Mutating a minibinder against a Thalassobaculum response regulatory domain

The target is a response regulatory domain-containing protein from Thalassobaculum.

Target sequence: MGPRTALVADDCALTREVHADLLRSIGLAVTAVGSGNAAAEAVRRAIAAHRRVYDLTLLDFDMADGDGLSSARQIRSAQAGLWAAPLLCVTGHRLDRVEPACFAAGFDAVLSKPFRLETVARWLRNPAVG

Starting minibinder: DEEEEEEDERIWQALKPFLLPTIRQLAGLTGDDEIVALAEQFVADPETPPTEKALYLLLVIRRLAKHLEEALAA

Here is the predicted structure of the unmutated complex.
């Protein structure tokens, strides 16, 4: 069994790279993509190729090509009947303003941008059960 | 432990005067303004441990330096 995997989506290249590096620093194998549609596609490919979901998915809320809400809906649809692995939203907005829409779209939590590694590590230790 | 946390804070206070200004300079050369705002927000977050702040800022510097190297090589 290989290392646990993460998917990161953010349309800002530097932010995406830094967030991916942060997750790699705690031992995750990270796939980083630039949009919500690319994130959903990566999930569909992983399921089709290996019948596996990412152990963790982090999506930025605001993305130009498929925002976080749209991406989350696509990901949860693709995972129907499989393990509902942690799907976390990262946002620069006030959490109370976006949380209802995020939970409705299938996110397990909404984190401040930038996120803290300890918060993510807790989700890896105690993932939601689907 | 308390002794490790005091040393981490001491290290952070020594690094802090260099890391943010370096990020601002490098980002100014590469045109990457968004990452500066995120770095400043991260530093200001009182809940983030000093070691995590330092790691984040060093990773930002590393990625900015790579972008600059690519631009200079072109």

All structures and effects on binding are a prediction model's presumably reasonable guesses, and none has been measured.

The first variant is D32->L/Y56->Q, with the starting binder as the template. The binder's loop residue D32 rests on target L14, and its Y56, in helix 3, lies against target V18, L22 and P114. This variant is predicted to bind more weakly than the template, which is kept. No reliable bound arrangement emerges. Glutamine probably covers that nonpolar patch less well than an aromatic ring, though either mutation could be responsible.

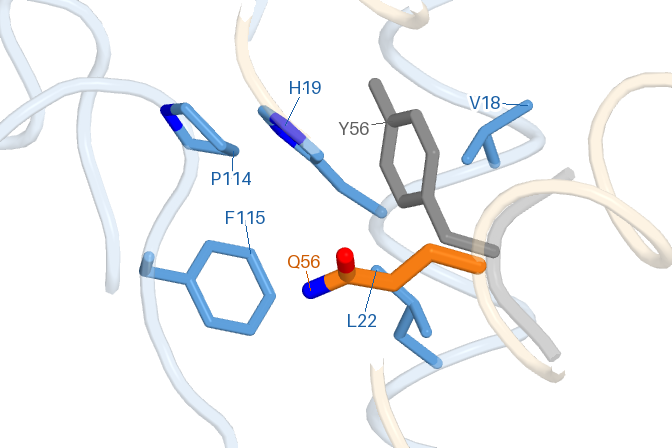
Y56->Q with the old side chain in gray, the new one in orange, and target V18, H19, L22, P114 and F115 in blue. Here and below, any dashes link polar atoms that lie close in one sampled model; the discussion ignores those that don't recur across predictions.

E52->R/R63->S changes helix 3. E52 contacts target R116 and L117, hydrogen bonding to the latter's backbone, while R63 lies over target E17 and V18 and forms a salt bridge with D21. Once these mutations are made, the modelled interaction is undermined. The binder's placement becomes uncertain, plausibly because arginine repels target R116 and serine is too short to reach D21.

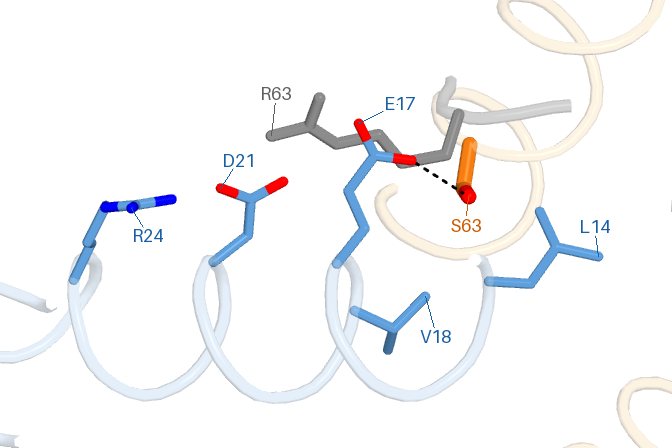
R63->S beside target L14, E17, V18, D21 and R24.

Q25->R/D32->N alters a helix 1 residue with no lasting target contact and the loop aspartate on target L14. The mutant looks like an improvement in the prediction and becomes the template. N32 stays on target L14, and R25 has no stable partner. Binder L38 gains target P114, while binder E34 leaves target D10, C12 and K113, shedding both a repulsion and a salt bridge. Less negative charge near target D10 may help, but the two mutations cannot be separated.

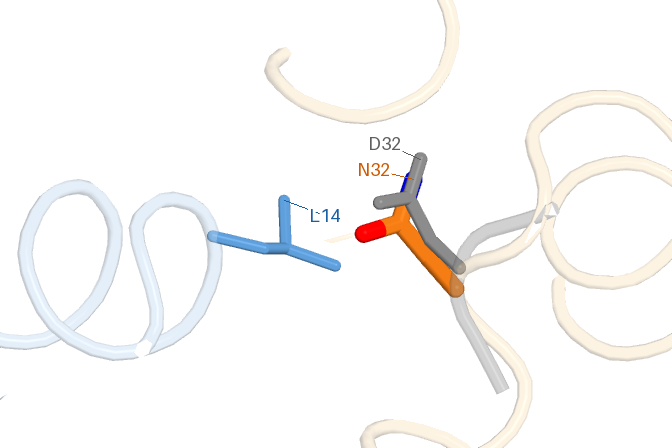
D32->N beside target L14.

In L38->Q/E52->R, the helix 2 leucine sits against target K113 and P114, and the glutamate against target R116 and L117. Compared with the template, the variant is expected to bind far more weakly. It finds no dependable position on the target. E52->R has now appeared in two losses, which suggests, without proving it, that positive charge is unwelcome beside target R116.

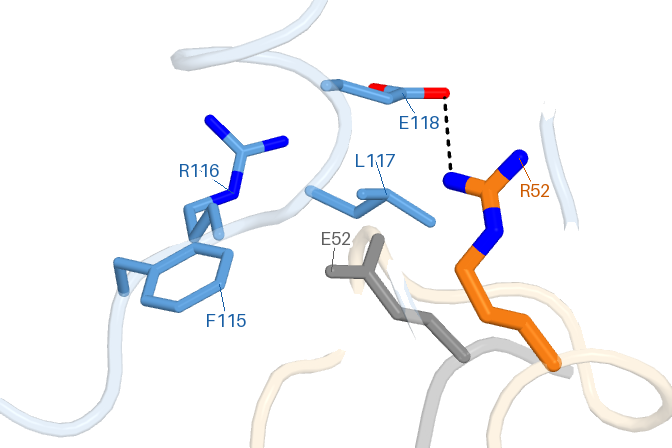
E52->R with target F115, R116, L117 and E118.

D45->L/R63->I replaces a loop aspartate that grazes target R116 and the arginine spanning target L14, E17, V18 and D21. With both in place, the predicted interaction is badly undermined. The bound geometry is too uncertain to read, but isoleucine cannot form a salt bridge with target D21, which is a likely cost.

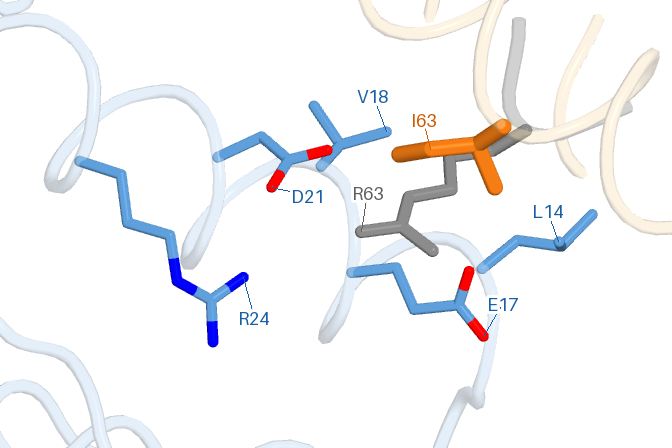
R63->I with target L14, E17, V18, D21 and R24.

L38->A/R63->Q shortens the leucine on target K113 and P114 and neutralizes the arginine paired with target D21. As modelled, this mutant looks like a step backward. A38 only brushes its former partners, while Q63 stays on target E17 and V18 and hydrogen bonds to D21. Thinner packing and the lost charge pair may both contribute.

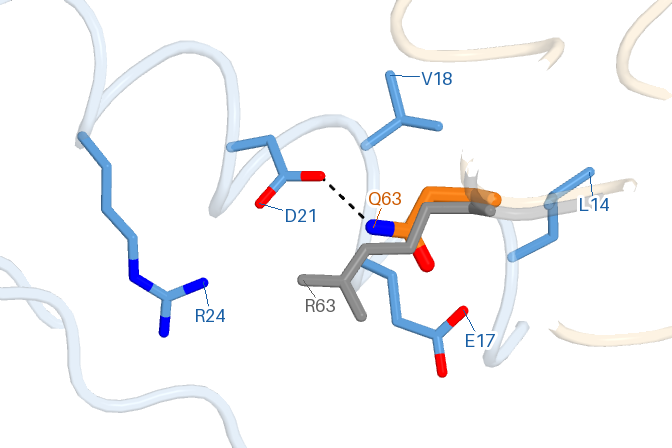
R63->Q near target L14, E17, V18, D21 and R24.

E52->M/L59->V changes the glutamate bonded to the backbone of target L117 and a helix 3 leucine touching target D21 and L22. The variant's predicted binding is weaker than the template's. M52 still touches target L117 but loses the hydrogen bond, and V59 meets target V18 and D21 but not L22. These losses seem to outweigh a new salt bridge from binder D45 to target R116.

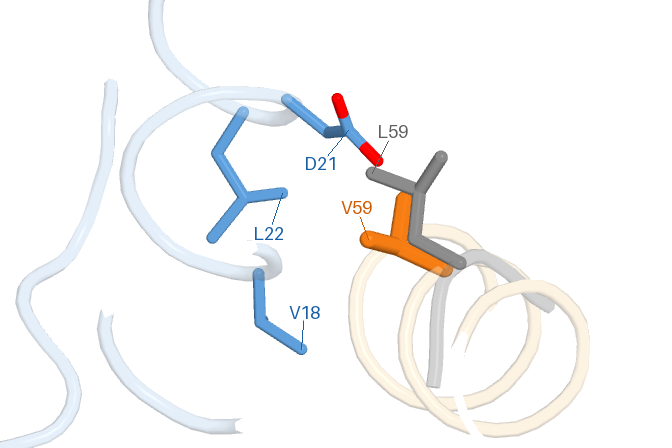
L59->V against target V18, D21 and L22.

L38->Q/L59->I replaces two leucines, the first on target K113 and P114 and the second on target D21 and L22. Once the pair is introduced, the computed interaction is strengthened, and both mutations join the template. Q38 keeps the same partners. I59 adds target V18 while holding D21 and L22, although binder L55 slips off L22. Isoleucine may span this patch better than leucine or valine, but its effect is not isolated.

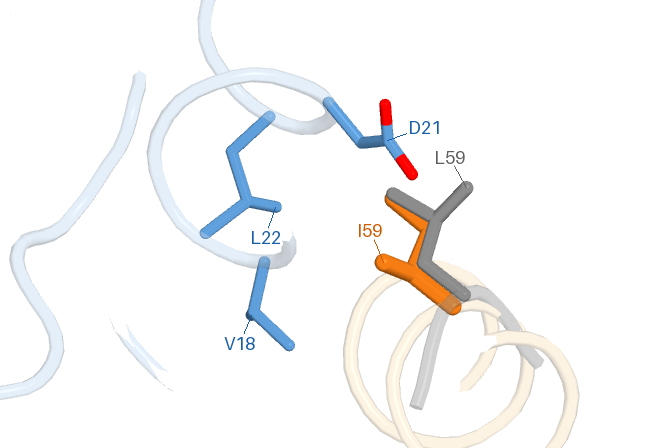
L59->I against target V18, D21 and L22.

F42->N/H67->V removes two rings. F42, in helix 2, covers target P114 and R116, and H67, in helix 3, touches target L14 and hydrogen bonds to E17. The mutant looks like a wash in the prediction, so the template stays. N42 only skims target P114, and V67 has no lasting contact. New salt bridges from binder D45 and R63 to target R116 and E17, respectively, may compensate.

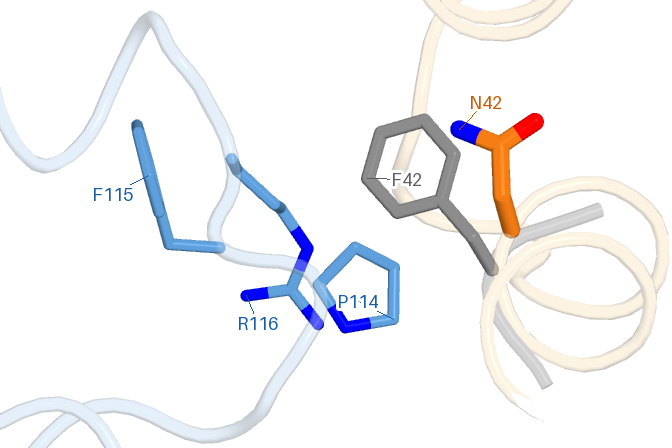
F42->N beside target P114, F115 and R116.

In E47->P/Y56->Q, the loop glutamate has a backbone hydrogen bond with target R116, and the tyrosine covers target V18, L22 and P114. Set against the template, the variant is predicted to bind much more weakly. No convincing complex forms. Proline may distort the loop, compounding the loss of the aromatic ring.

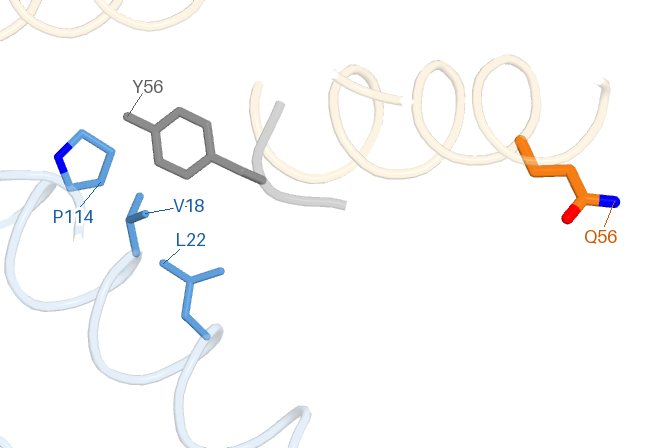
Y56->Q laid onto the template's pose, with target V18, L22 and P114.

L55->F/R63->Y puts two aromatics on helix 3. L55 only just reaches target S25 and L117, while R63 contacts target E17 and V18 and pairs with D21. After these mutations, the modelled interaction is severely undermined. Yet F55 settles against target L22, S25 and L117, and Y63 keeps the arginine's packing and hydrogen bonds to target D21. Added contact apparently cannot replace the salt bridge, or the rings may be too bulky.

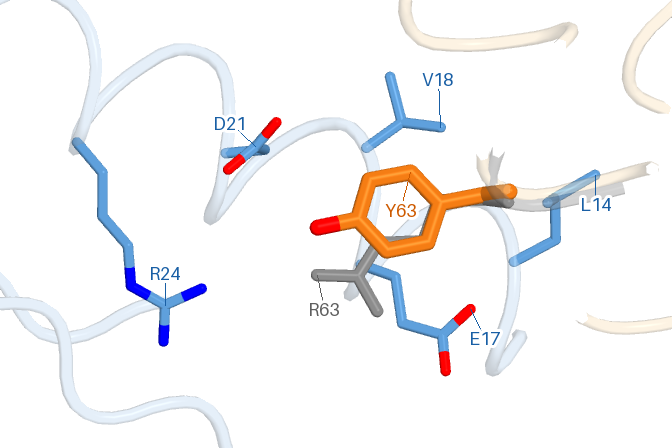
R63->Y with target L14, E17, V18, D21 and R24.

T48->A/A65->E changes a loop threonine that grazes target R116 and a helix 3 alanine with no stable target contact. This mutant looks like a predicted improvement and is the new template. A48 and binder E47 now lie against target R116, binder E52 adds a hydrogen bond to the backbone of target E118, and binder L55 regains target L22. The smaller residue may let the loop sit closer, though E65, still without a partner, could act indirectly.

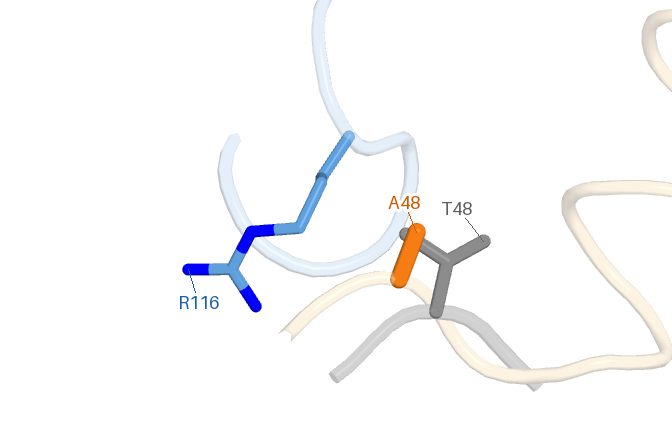
T48->A beside target R116.

I35->Q/R63->K alters the helix 2 isoleucine on target L14 and the arginine paired with target D21. The variant is expected to bind far more weakly than the template. The contacts hardly explain this: Q35 keeps target L14 and hydrogen bonds to T15, and K63 keeps the salt bridge, although binder Q38 loses target K113. Burying a polar amide may be costly, or arginine's shape may matter as well as its charge.

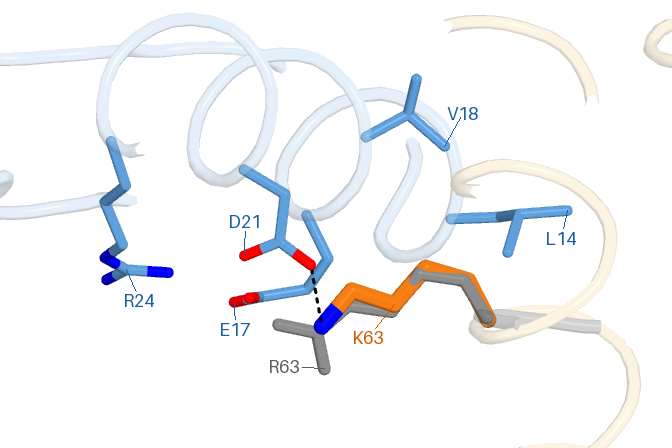
R63->K near target L14, E17, V18, D21 and R24.

E34->Q/R62->N neutralizes a helix 2 glutamate that no longer has a regular partner and a helix 3 arginine that also pairs with target D21. With these made, the predicted interaction is preserved as in the template, which is retained. Q34 brushes target C12, N62 scarcely reaches target D21, and binder Q38 loses target K113. This salt bridge seems dispensable, perhaps because binder R63 serves the same aspartate.

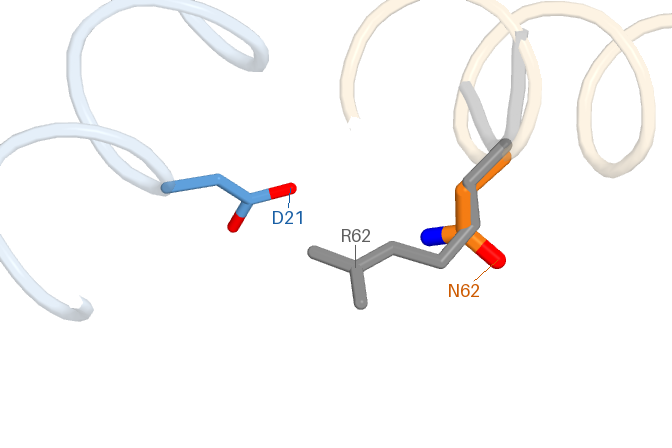
R62->N beside target D21.

N32->L/I59->P changes the loop residue on target L14 and the isoleucine across target V18, D21 and L22. In the prediction, the mutant looks like a big step backward. The binder cannot be placed with confidence. Proline probably disrupts helix 3, though leucine at position 32 also featured in an earlier loss.

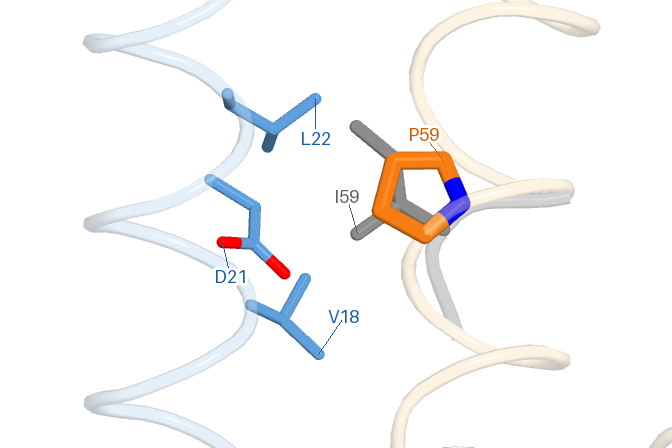
I59->P with target V18, D21 and L22.

Q41->K/V60->L involves a helix 2 glutamine that skims target K113 and a helix 3 valine on target V18. Variant and template are predicted to bind about equally, and neither mutation is kept. K41 grazes target S112, and L60 shifts to target L14, which looks like an even trade of nonpolar contacts.

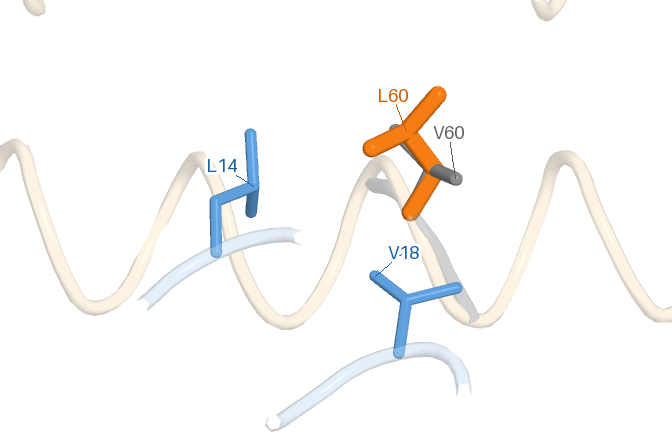
V60->L with target L14 and V18.

E47->D/H67->Y shortens the loop residue lying along target R116 and enlarges the ring on target L14 and E17. Once both are made, the computed interaction is undermined. D47 keeps only the backbone hydrogen bond, Y67 holds no lasting contact, and binder Q38 loses target K113. Lost packing may outweigh a new salt bridge from binder R63 to target E17, although losing the histidine's contacts was tolerated before.

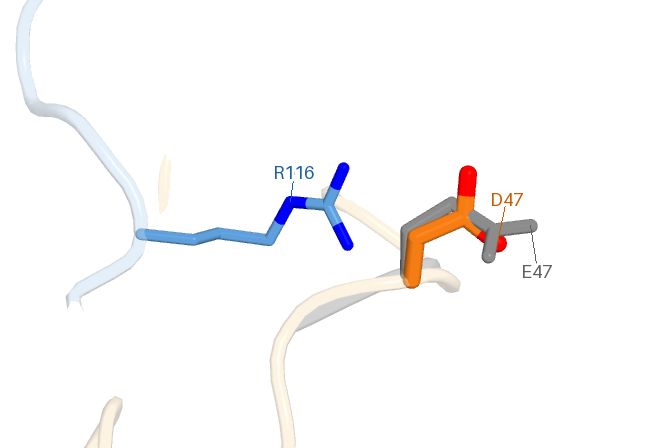
E47->D beside target R116.

F42->E/R63->I replaces the ring over target P114 and R116 and the arginine on target E17, V18 and D21. The variant's modelled binding is weaker than the template's. Binder E42, D45 and E52 all form salt bridges with target R116, but I63 loses target D21 and binder V60 loses target V18. Extra charge pairs at the target's loop apparently do not repay the losses along its helix.

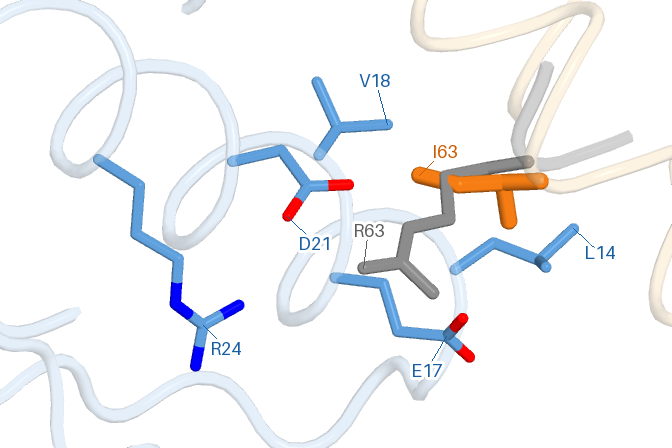
R63->I beside target L14, E17, V18, D21 and R24.

E47->M/Y56->L swaps the glutamate on target R116 and the tyrosine on target V18 and P114 for nonpolar side chains. As predicted, the mutant looks like a large step backward. No trustworthy bound position is found. Hydrophobicity alone may not substitute for the tyrosine ring, though the loop mutation could share the blame.

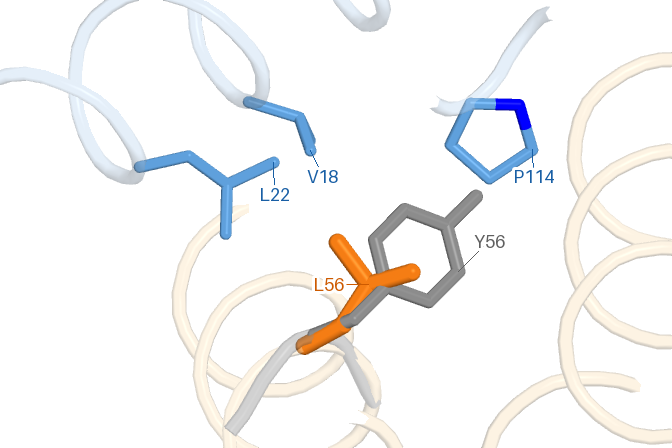
Y56->L laid onto the template's pose, with target V18, L22 and P114.

The best design carries Q25->R/D32->N/L38->Q/T48->A/L59->I/A65->E. It is predicted to bind far better than the starting binder, with a confidently modelled interface.

Final sequence: DEEEEEEDERIWQALKPFLLPTIRRLAGLTGNDEIVAQAEQFVADPEAPPTEKALYLLIVIRRLEKHLEEALAA

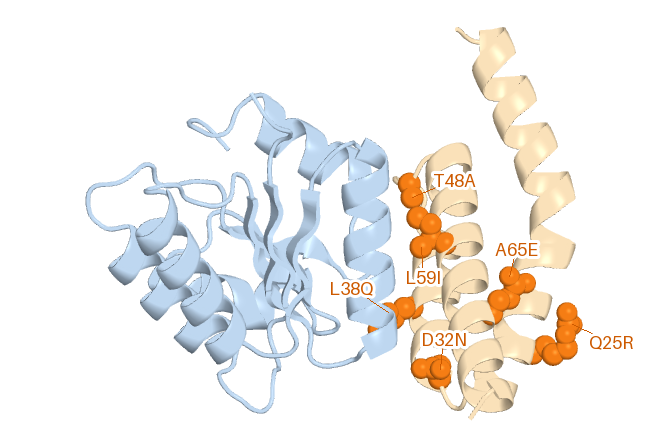
The final complex, with the target in pale blue, the binder in pale orange and the mutated side chains as orange spheres.

The predictions favor a binder that covers the target's nonpolar L14, V18, L22 and P114 and meets the polar groups around them. On helix 3, that means tyrosine at 56, isoleucine at 59, arginine at 63 to pair with target D21, and glutamate at 52 to bond to the backbone of target L117 and E118. Binder N32, I35 and L64 cover target L14, Q38 rests on target K113, and E47 and a small A48 fit against target R116. Binder positions 34, 41, 42, 60, 62 and 67 each tolerate at least one substitution.

Because the mutations come in pairs, these preferences are inferences. Still, every variant that replaces binder E47, E52, Y56 or R63 is predicted to bind more weakly, even with lysine at 63. The predictions also argue against proline in helix 3, leucine at 32 and possibly a polar residue at 35, and against adding bulk or salt bridges elsewhere at the expense of R63.